Mutating a minibinder against a PadR family regulator

Target, a PadR family transcriptional regulator from Gemmatimonadota: MSETALPLLKGTVDMLVLKALSWGPMHGFGIALWLEEHSAGTLGLDDSMTYQVLHRLEGKGHIAAKWRITENKRRARFYTLTADGQRYLADQAMAWQRYSSSVTGIMSLRTRPA

Starting binder, 73 residues: GPLTEDEKFDVAHEGLIHAAKTGDLSPLIDFLQTDAARSNRDLLIWVRDQAPFFGLSPENRRIAREAAERLLR

A model of the two together, with the target as the first chain:
């Protein structure tokens, strides 16, 4: 078990939360668990970030929230990805791909560039 | 005018978010004392059970939970 999750960059965490929601509606703990499971424990949201990220994304219109009554007769706040959120996710994933490929390329240099 | 049930939960939710951002739990505590919240068992149970997960300081986590529990007695 990894005891040291990598810190999530603010712009990266928004993209990952939107990715989790692209598979269907989730409550906040479901999103954090999803990220941990699909990164083998390497990436995770801490408590202080989860609701701040969701609040920010809701304010931007990238996700929507709705109160639902669960099977246990409890109210839970569920989040869904909006059409604008889907578009934002696609744009951010493309930008991330370009950024990460560039960083990896530089870090992979093994001889002095001319 | 009177709040709907969803609006009551929104107010409590925003109070927890505010406290996580600023350390100031007063808006939540003040809301729980209102007629809309003080005898609303479902809302008070939600606050008691959800406050630990909003990234509050340990002291604010305890205060929020205890405030809801006191009203549930």
């Amino acid at each position: 078990m990894s005891e040291t999750a990598l810190p999530l960059l603010k712009g990266t965490v928004d993209m990952l939360v939107l990715k989790a929601l692209s598979w269907g509606p989730m409550h906040g703990f479901g999103i954090a668990l999803w990220l941990e499971e699909h990164s083998a424990g390497t990436l995770g949201l801490d408590d202080s970030m989860t609701y701040q990220v969701l609040h920010r994304l809701e304010g931007k219109g990238h996700i929507a929230a709705k109160w639902r009554i669960t099977e246990n007769k409890r109210r839970a706040r569920f989040y869904t990805l909006t059409a604008d959120g889907q578009r934002y996710l696609a744009d951010q994933a493309m930008a991330w791909q370009r950024y990460s490929s560039s960083v990896t390329g530089i870090m992979s240099l093994r001889t002095r560039p001319a | 005018g009177p709040l709907t049930e969803d609006e009551k939960f929104d107010v409590a939710h925003e109070g927890l978010i505010h406290a996580a951002k600023t350390g100031d739990l007063s808006p939540l505590i003040d809301f729980l004392q209102t007629d809309a919240a003080r005898s609303n068992r479902d809302l008070l149970i939600w606050v008691r059970d959800q406050a630990p997960f909003f990234g509050l300081s340990p002291e604010n986590r305890r205060i929020a939970r205890e405030a809801a529990e006191r009203l549930l007695r």

The site spans target strand residues Trp67, Arg75 and Arg77 and helix residues Tyr51, Gln52 and His55. The binder meets it with helix 1, helix 3 and the following loop. All structures and binding effects here are computed, not measured.

1. Problem: Binder Phe9 in helix 1 rests on target Trp67 and Arg75, and the binder's loop residue Phe54 on target Tyr51. What do Phe9 to Met and Phe54 to Gln do? Solution: Predicted affinity falls sharply, with no reliable pose. One or both rings probably supply important packing.

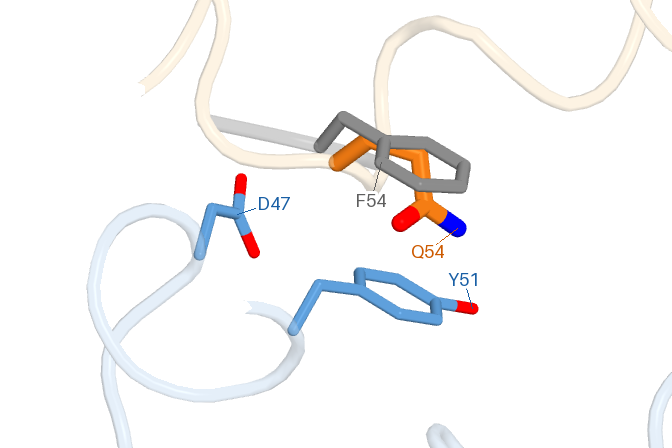
Phe54 to Gln, overlaid on the earlier pose near target Asp47 and Tyr51, with the old side chain gray, the new orange and target residues blue. Only one of the repeated predictions is pictured each time, with dashes for its possible hydrogen bonds; the description keeps to bonds found in a majority of the models.

2. Problem: In helix 1, binder Asp10 hydrogen-bonds to target Trp67 and forms a salt bridge with Arg77, while binder Glu14 hydrogen-bonds to target His55. What follows Asp10 to Glu and Glu14 to Gln? Solution: The modelled interaction gets stronger, making this the running best. Glu10 keeps both partners, Gln14 loses its bond, and binder Gln50 gains one to target Tyr51. The longer acid may let the binder settle better, though neither mutation is tested alone.

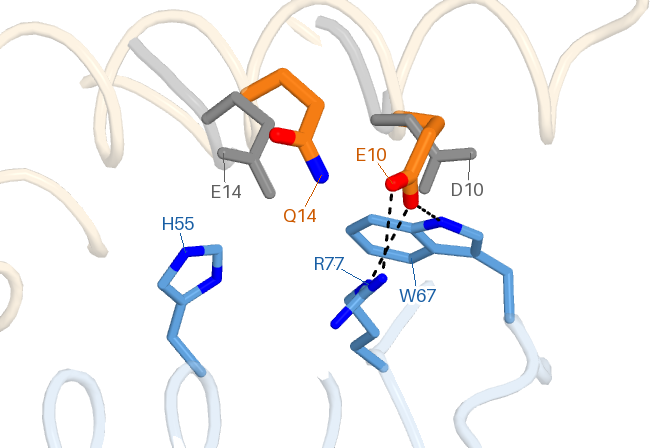
Asp10 to Glu and Glu14 to Gln, with target His55, Trp67 and Arg77.

3. Problem: Binder Lys21 now hydrogen-bonds to target His55, binder Phe54 meets target Tyr51, and Arg61 in binder helix 4 has no steady contact. How do Lys21 to His, Phe54 to Tyr and Arg61 to Tyr fare? Solution: Predicted affinity rises, and all three enter the running best. Tyr54 keeps the packing and adds backbone hydrogen bonds with target Ser48 and Gln52, while binder Ala20 settles against that glutamine. His21 only grazes the target, and Tyr61 stays clear. Better loop seating may explain the gain.

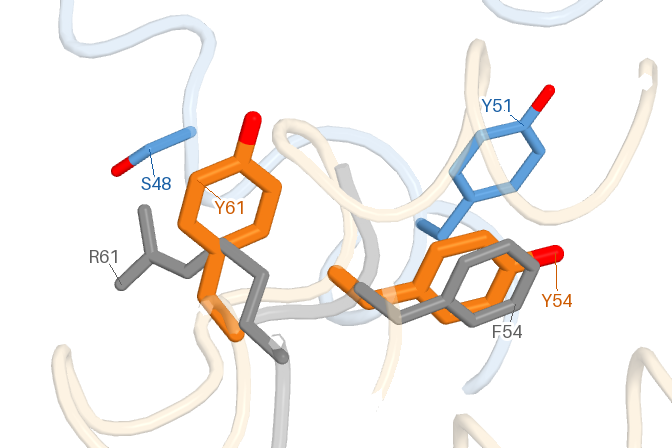
Phe54 to Tyr and Arg61 to Tyr, with target Ser48 and Tyr51.

4. Problem: Binder His13 lies against target Trp67 and Arg77, hydrogen-bonding to the arginine, while binder Gln14 and Ile45 make glancing contacts. What about His13 to Trp, Gln14 to Leu and Ile45 to Gln? Solution: The modelled interaction gets much weaker. Trp13 packs without the hydrogen bond, binder Glu10 nears the like-charged target Glu58, and bonds to target Thr50 and Tyr51 disappear. The larger ring may displace the binder.

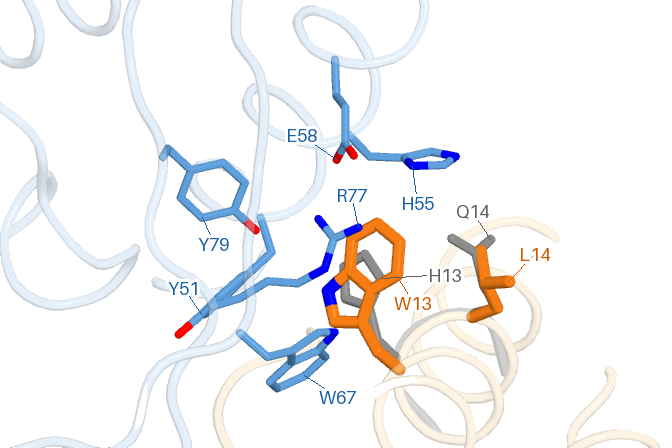
His13 to Trp and Gln14 to Leu, with target His55, Glu58, Trp67 and Arg77.

5. Problem: Binder Glu5 grazes target Arg75, binder Trp46 in helix 3 meets target Trp67, and binder Tyr54 lies on target Tyr51. What happens with Glu5 to Tyr, Trp46 to Leu and Tyr54 to Val? Solution: Predicted affinity falls steeply, and no dependable pose emerges. Lost aromatic packing may contribute.

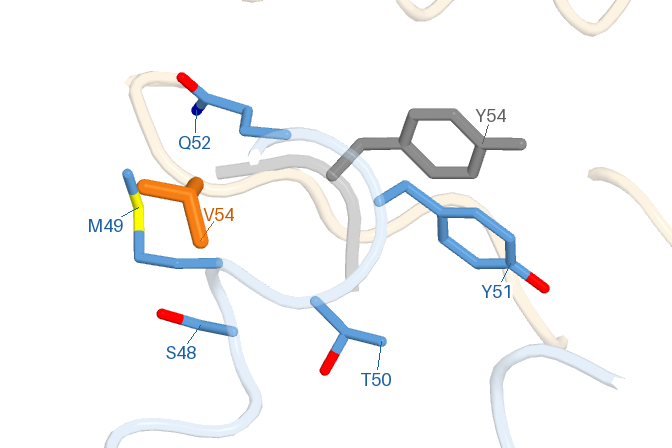
Tyr54 to Val, overlaid near target Ser48, Tyr51 and Gln52.

6. Problem: Binder Phe9 covers target Trp67 and Arg75. The binder's loop residue Phe53 touches target Phe29, Asp47 and Tyr51, pairing backbones with target Thr50 and Tyr51. What do Phe9 to Ala and Phe53 to Val change? Solution: The modelled interaction becomes far weaker, with no clear placement. Smaller side chains probably leave gaps at either patch.

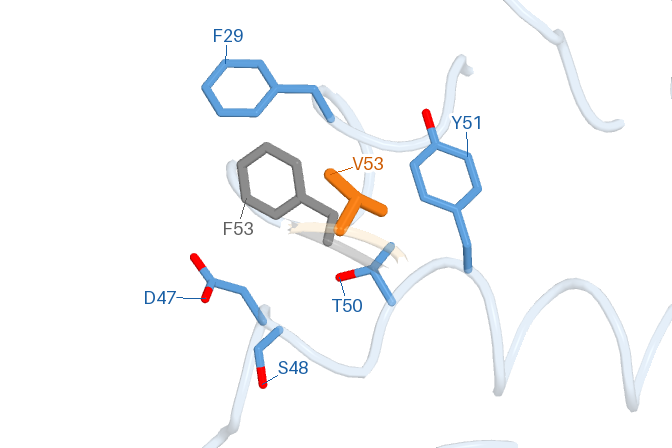
Phe53 to Val, overlaid near target Phe29, Asp47 and Tyr51.

7. Problem: Binder His13 bonds to target Arg77, and binder Phe53 reaches target Phe29. What comes of His13 to Asp and Phe53 to His? Solution: Predicted affinity falls greatly. Asp13 gains a salt bridge to target Arg77 and His53 a hydrogen bond to target Asp47, but the loop loses Phe29 packing and its earlier backbone pairing. New polar contacts apparently cannot replace that fit.

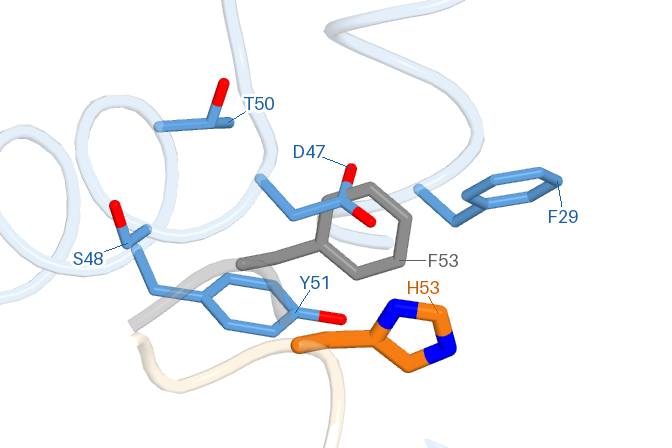
Phe53 to His, with target Phe29, Asp47 and Tyr51.

8. Problem: Binder Leu3, near the chain's start, lacks steady contact, while binder His13 meets target Trp67 and Arg77. How about Leu3 to Met and His13 to Phe? Solution: The modelled interaction weakens sharply. Met3 stays clear, and Phe13 adds packing on target Tyr51 but cannot hydrogen-bond to Arg77. Bonds to target Thr50 and Tyr51 vanish, as with Trp13, suggesting that histidine's size and polarity both matter.

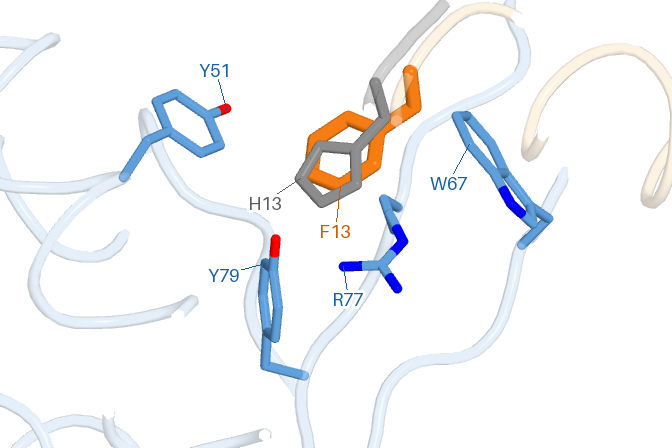
His13 to Phe, with target Tyr51, Trp67 and Arg77.

9. Problem: Binder Asp6 in helix 1 forms a salt bridge with target Arg75, while binder Phe53 and Tyr54 hold target Tyr51. What follows Asp6 to Ser, Phe53 to Leu and Tyr54 to His? Solution: Predicted affinity falls far, leaving the pose uncertain. Either lost charge pairing or altered loop packing could be responsible.

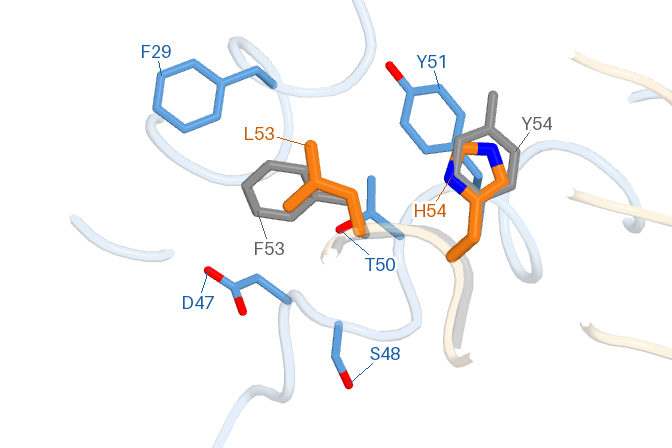
Phe53 to Leu and Tyr54 to His, overlaid near target Phe29 and Tyr51.

10. Problem: Binder Glu10 bonds to target Trp67 and Arg77, and binder Phe53 and Tyr54 pair with the target backbone. What do Glu10 to Tyr, Phe53 to Asn and Tyr54 to Phe do? Solution: The modelled interaction is much weaker, without a trustworthy pose. Earlier designs dock with Phe54, so losing the acid or the Phe53 ring is the likelier cause.

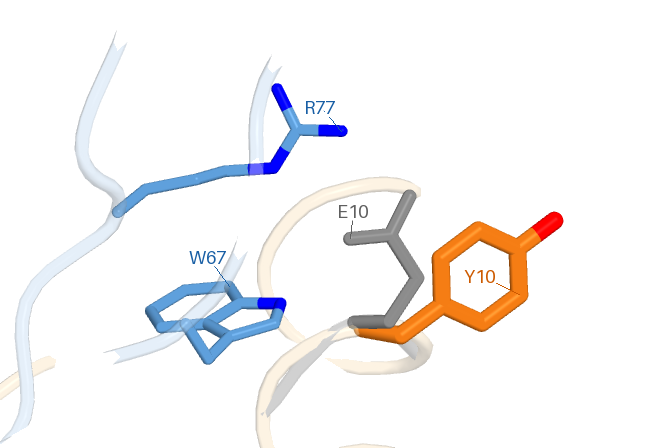
Glu10 to Tyr, overlaid near target Trp67 and Arg77.

11. Problem: Binder Glu5 skims target Arg75, and binder Asp6 pairs with its charge. How do Glu5 to Lys and Asp6 to Thr fare? Solution: Predicted affinity falls heavily, and docking is unresolved. Removing two acids and adding a positive charge probably suits the arginine poorly.

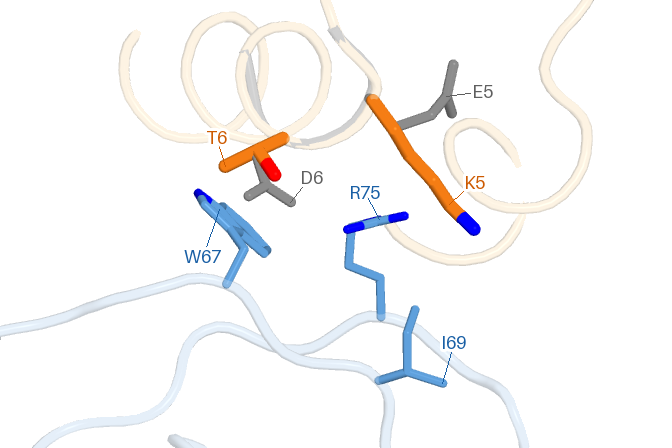
Asp6 to Thr and Glu5 to Lys, overlaid near target Trp67 and Arg75.

12. Problem: Binder Glu5 and Phe9 lie by target Arg75, and binder Ile17 in helix 1 presses on target Tyr51 and His55. What about Glu5 to Asp, Phe9 to Ile and Ile17 to Met? Solution: The modelled interaction gets far weaker, with no settled pose. Charge and hydrophobic character are preserved, so shape probably matters.

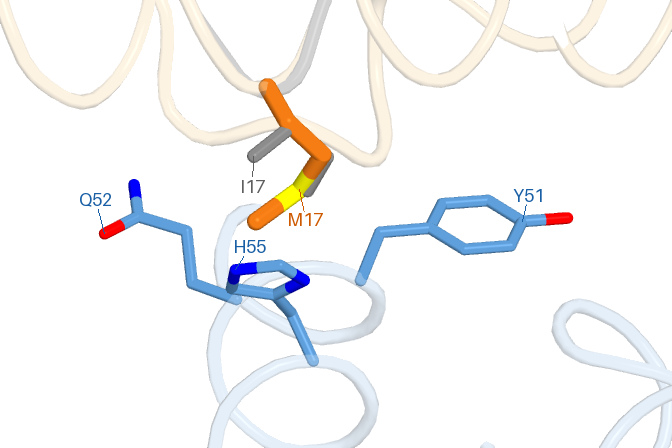
Ile17 to Met, overlaid near target Tyr51, Gln52 and His55.

13. Problem: Binder Ile17 contacts target Tyr51 and His55, and binder Trp46 contacts target Trp67. What results from Ile17 to Pro and Trp46 to Phe? Solution: Predicted affinity falls sharply, and the binder cannot be placed reliably. Proline lacks a backbone hydrogen-bond donor and may distort helix 1.

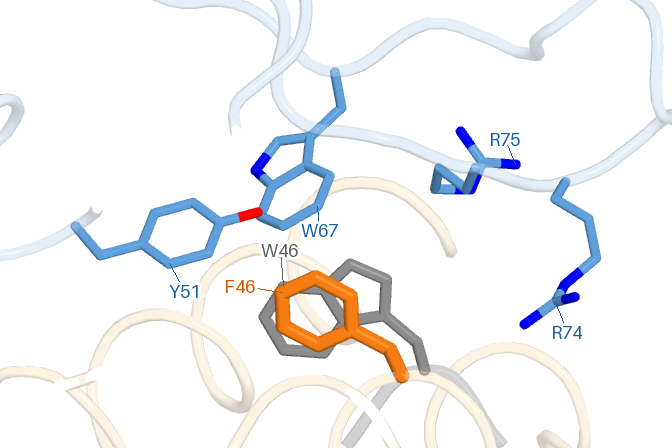
Trp46 to Phe, overlaid near target Trp67, Arg74 and Arg75.

14. Problem: Binder Ile17, Ala20 and His21 face the target helix at Tyr51, Gln52 and His55. What happens with Ile17 to Leu, Ala20 to Trp and His21 to Leu? Solution: The modelled interaction weakens greatly. Trp20 reaches target His55, but Leu17 leaves target Tyr51 and the binder loop loses backbone bonds. Added bulk may lever the loop away.

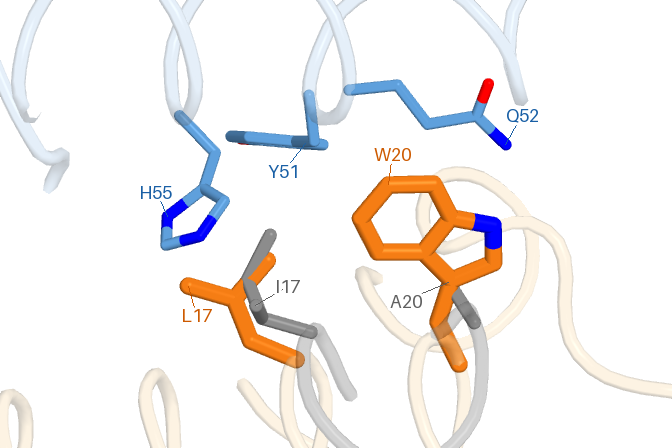
Ile17 to Leu and Ala20 to Trp, with target Tyr51, Gln52 and His55.

15. Problem: Binder His13 bonds to target Arg77, while binder Phe53 and Tyr54 rest on target Tyr51. What follows His13 to Glu, Phe53 to His and Tyr54 to Phe? Solution: Predicted affinity falls steeply. No reliable pose explains why, though trial 7 similarly combines an acid at 13 with His53.

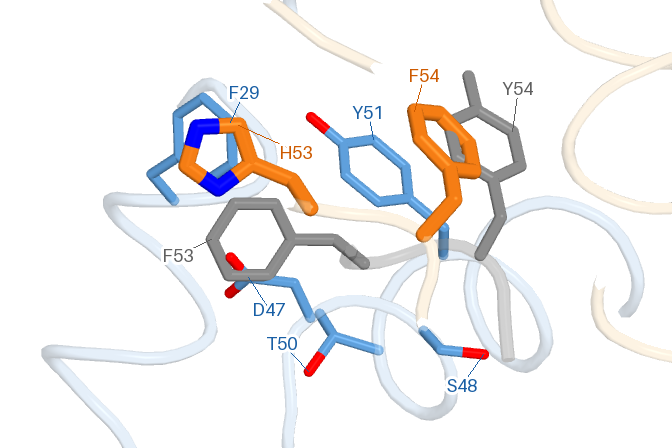
Phe53 to His and Tyr54 to Phe, with target Phe29, Ser48 and Tyr51.

16. Problem: Binder Gln50 in helix 3 hydrogen-bonds to target Tyr51, which binder Tyr54 also touches. What do Gln50 to Glu and Tyr54 to Ala change? Solution: The modelled interaction becomes much weaker. Both still touch Tyr51, and binder His13 now bonds to it, but their own hydrogen bonds and binder Phe53's backbone pairing disappear. Either original residue may help position the loop.

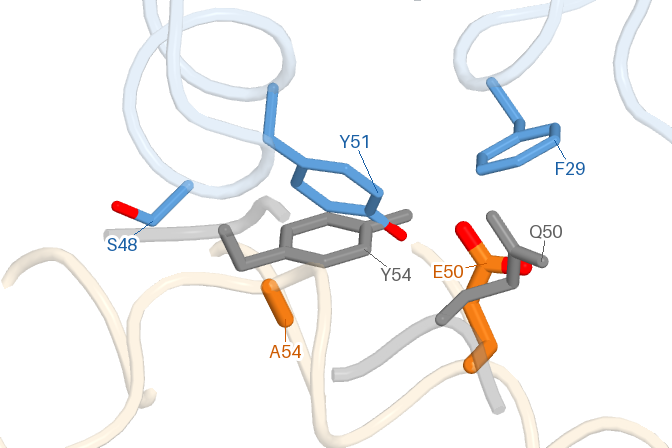
Tyr54 to Ala and Gln50 to Glu, with target Phe29, Ser48 and Tyr51.

17. Problem: Binder Ile45 in helix 3 brushes target Arg74, and the binder's loop residue Pro52 brushes target Ser48. How about Ile45 to Leu and Pro52 to Ala? Solution: Predicted affinity falls. Both positions remain peripheral, yet backbone bonds to target Ser48 and Thr50 are lost. Proline's rigidity may help shape the loop.

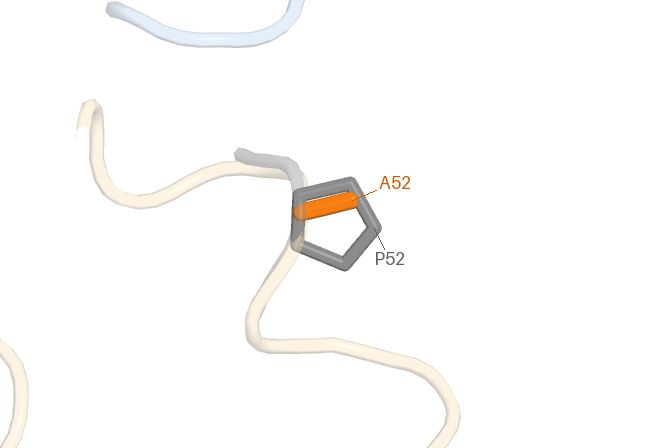
Pro52 to Ala, with no target residue close enough to draw.

18. Problem: Binder Ile45 and Pro52 touch the target lightly, while binder Gly55 pairs backbones with target Ser48. What comes of Ile45 to Val, Pro52 to Leu and Gly55 to Ile? Solution: The modelled interaction gets far weaker, with no convincing pose. The loop may depend on the distinctive backbone geometry of glycine or proline.

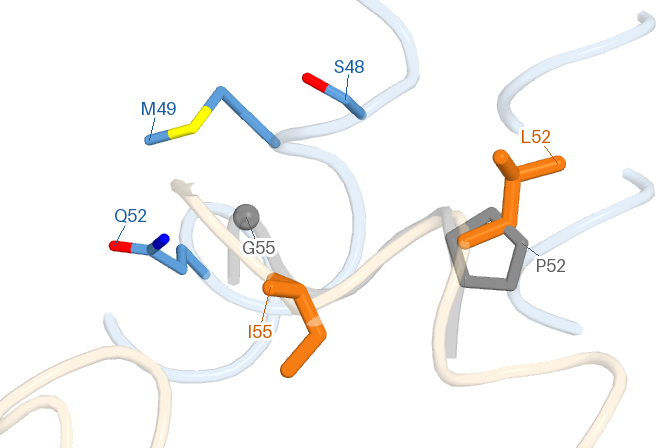
Gly55 to Ile and Pro52 to Leu, overlaid near target Ser48, Met49 and Gln52.

19. Problem: Binder Trp46 lies against target Trp67, and binder Asp49 grazes target Arg74. How do Trp46 to Leu and Asp49 to Glu fare? Solution: Predicted affinity is about unchanged, and the running best stays. Leu46 keeps the packing, while Glu49 has no steady contact. Leucine apparently suffices, pointing to the other mutations in trial 5.

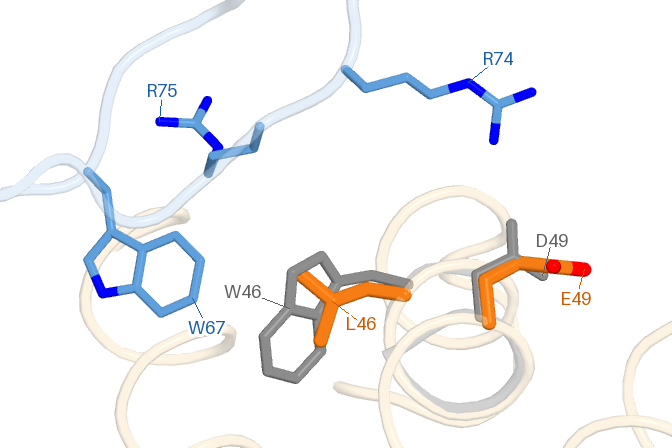
Trp46 to Leu and Asp49 to Glu, with target Trp67, Arg74 and Arg75.

The overall best carries the mutations of trials 2 and 3, with predicted affinity far above the start: GPLTEDEKFEVAHQGLIHAAHTGDLSPLIDFLQTDAARSNRDLLIWVRDQAPFYGLSPENYRIAREAAERLLR

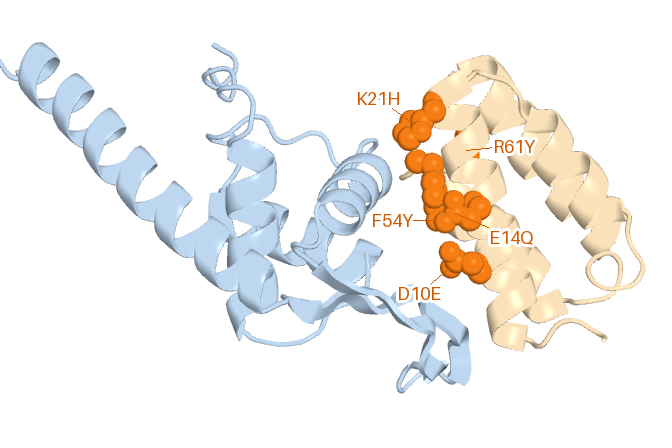
The final complex, with the target pale blue, the binder pale orange and side chains that differ from the start as orange spheres.

Against target Trp67, Arg75 and Arg77, the predictions favor binder acids Asp6 and Glu10, aromatic Phe9, compact polar His13, and a hydrophobic Trp or Leu at 46. Against the target helix, they favor binder Ile17 for packing, small Ala20 and hydrogen-bonding Gln50. In the binder loop, they favor aromatic Phe53 and Tyr54 between Pro52 and Gly55, allowing backbone pairing with target Ser48, Thr50 and Tyr51.

Because the mutations come in groups, these individual preferences are inferences. The predictions argue against removing the acids, replacing the rings at 9, 53 and 54 with smaller side chains, crowding positions 13 and 20, putting proline within helix 1, or gaining a local contact at the expense of the loop's backbone bonds.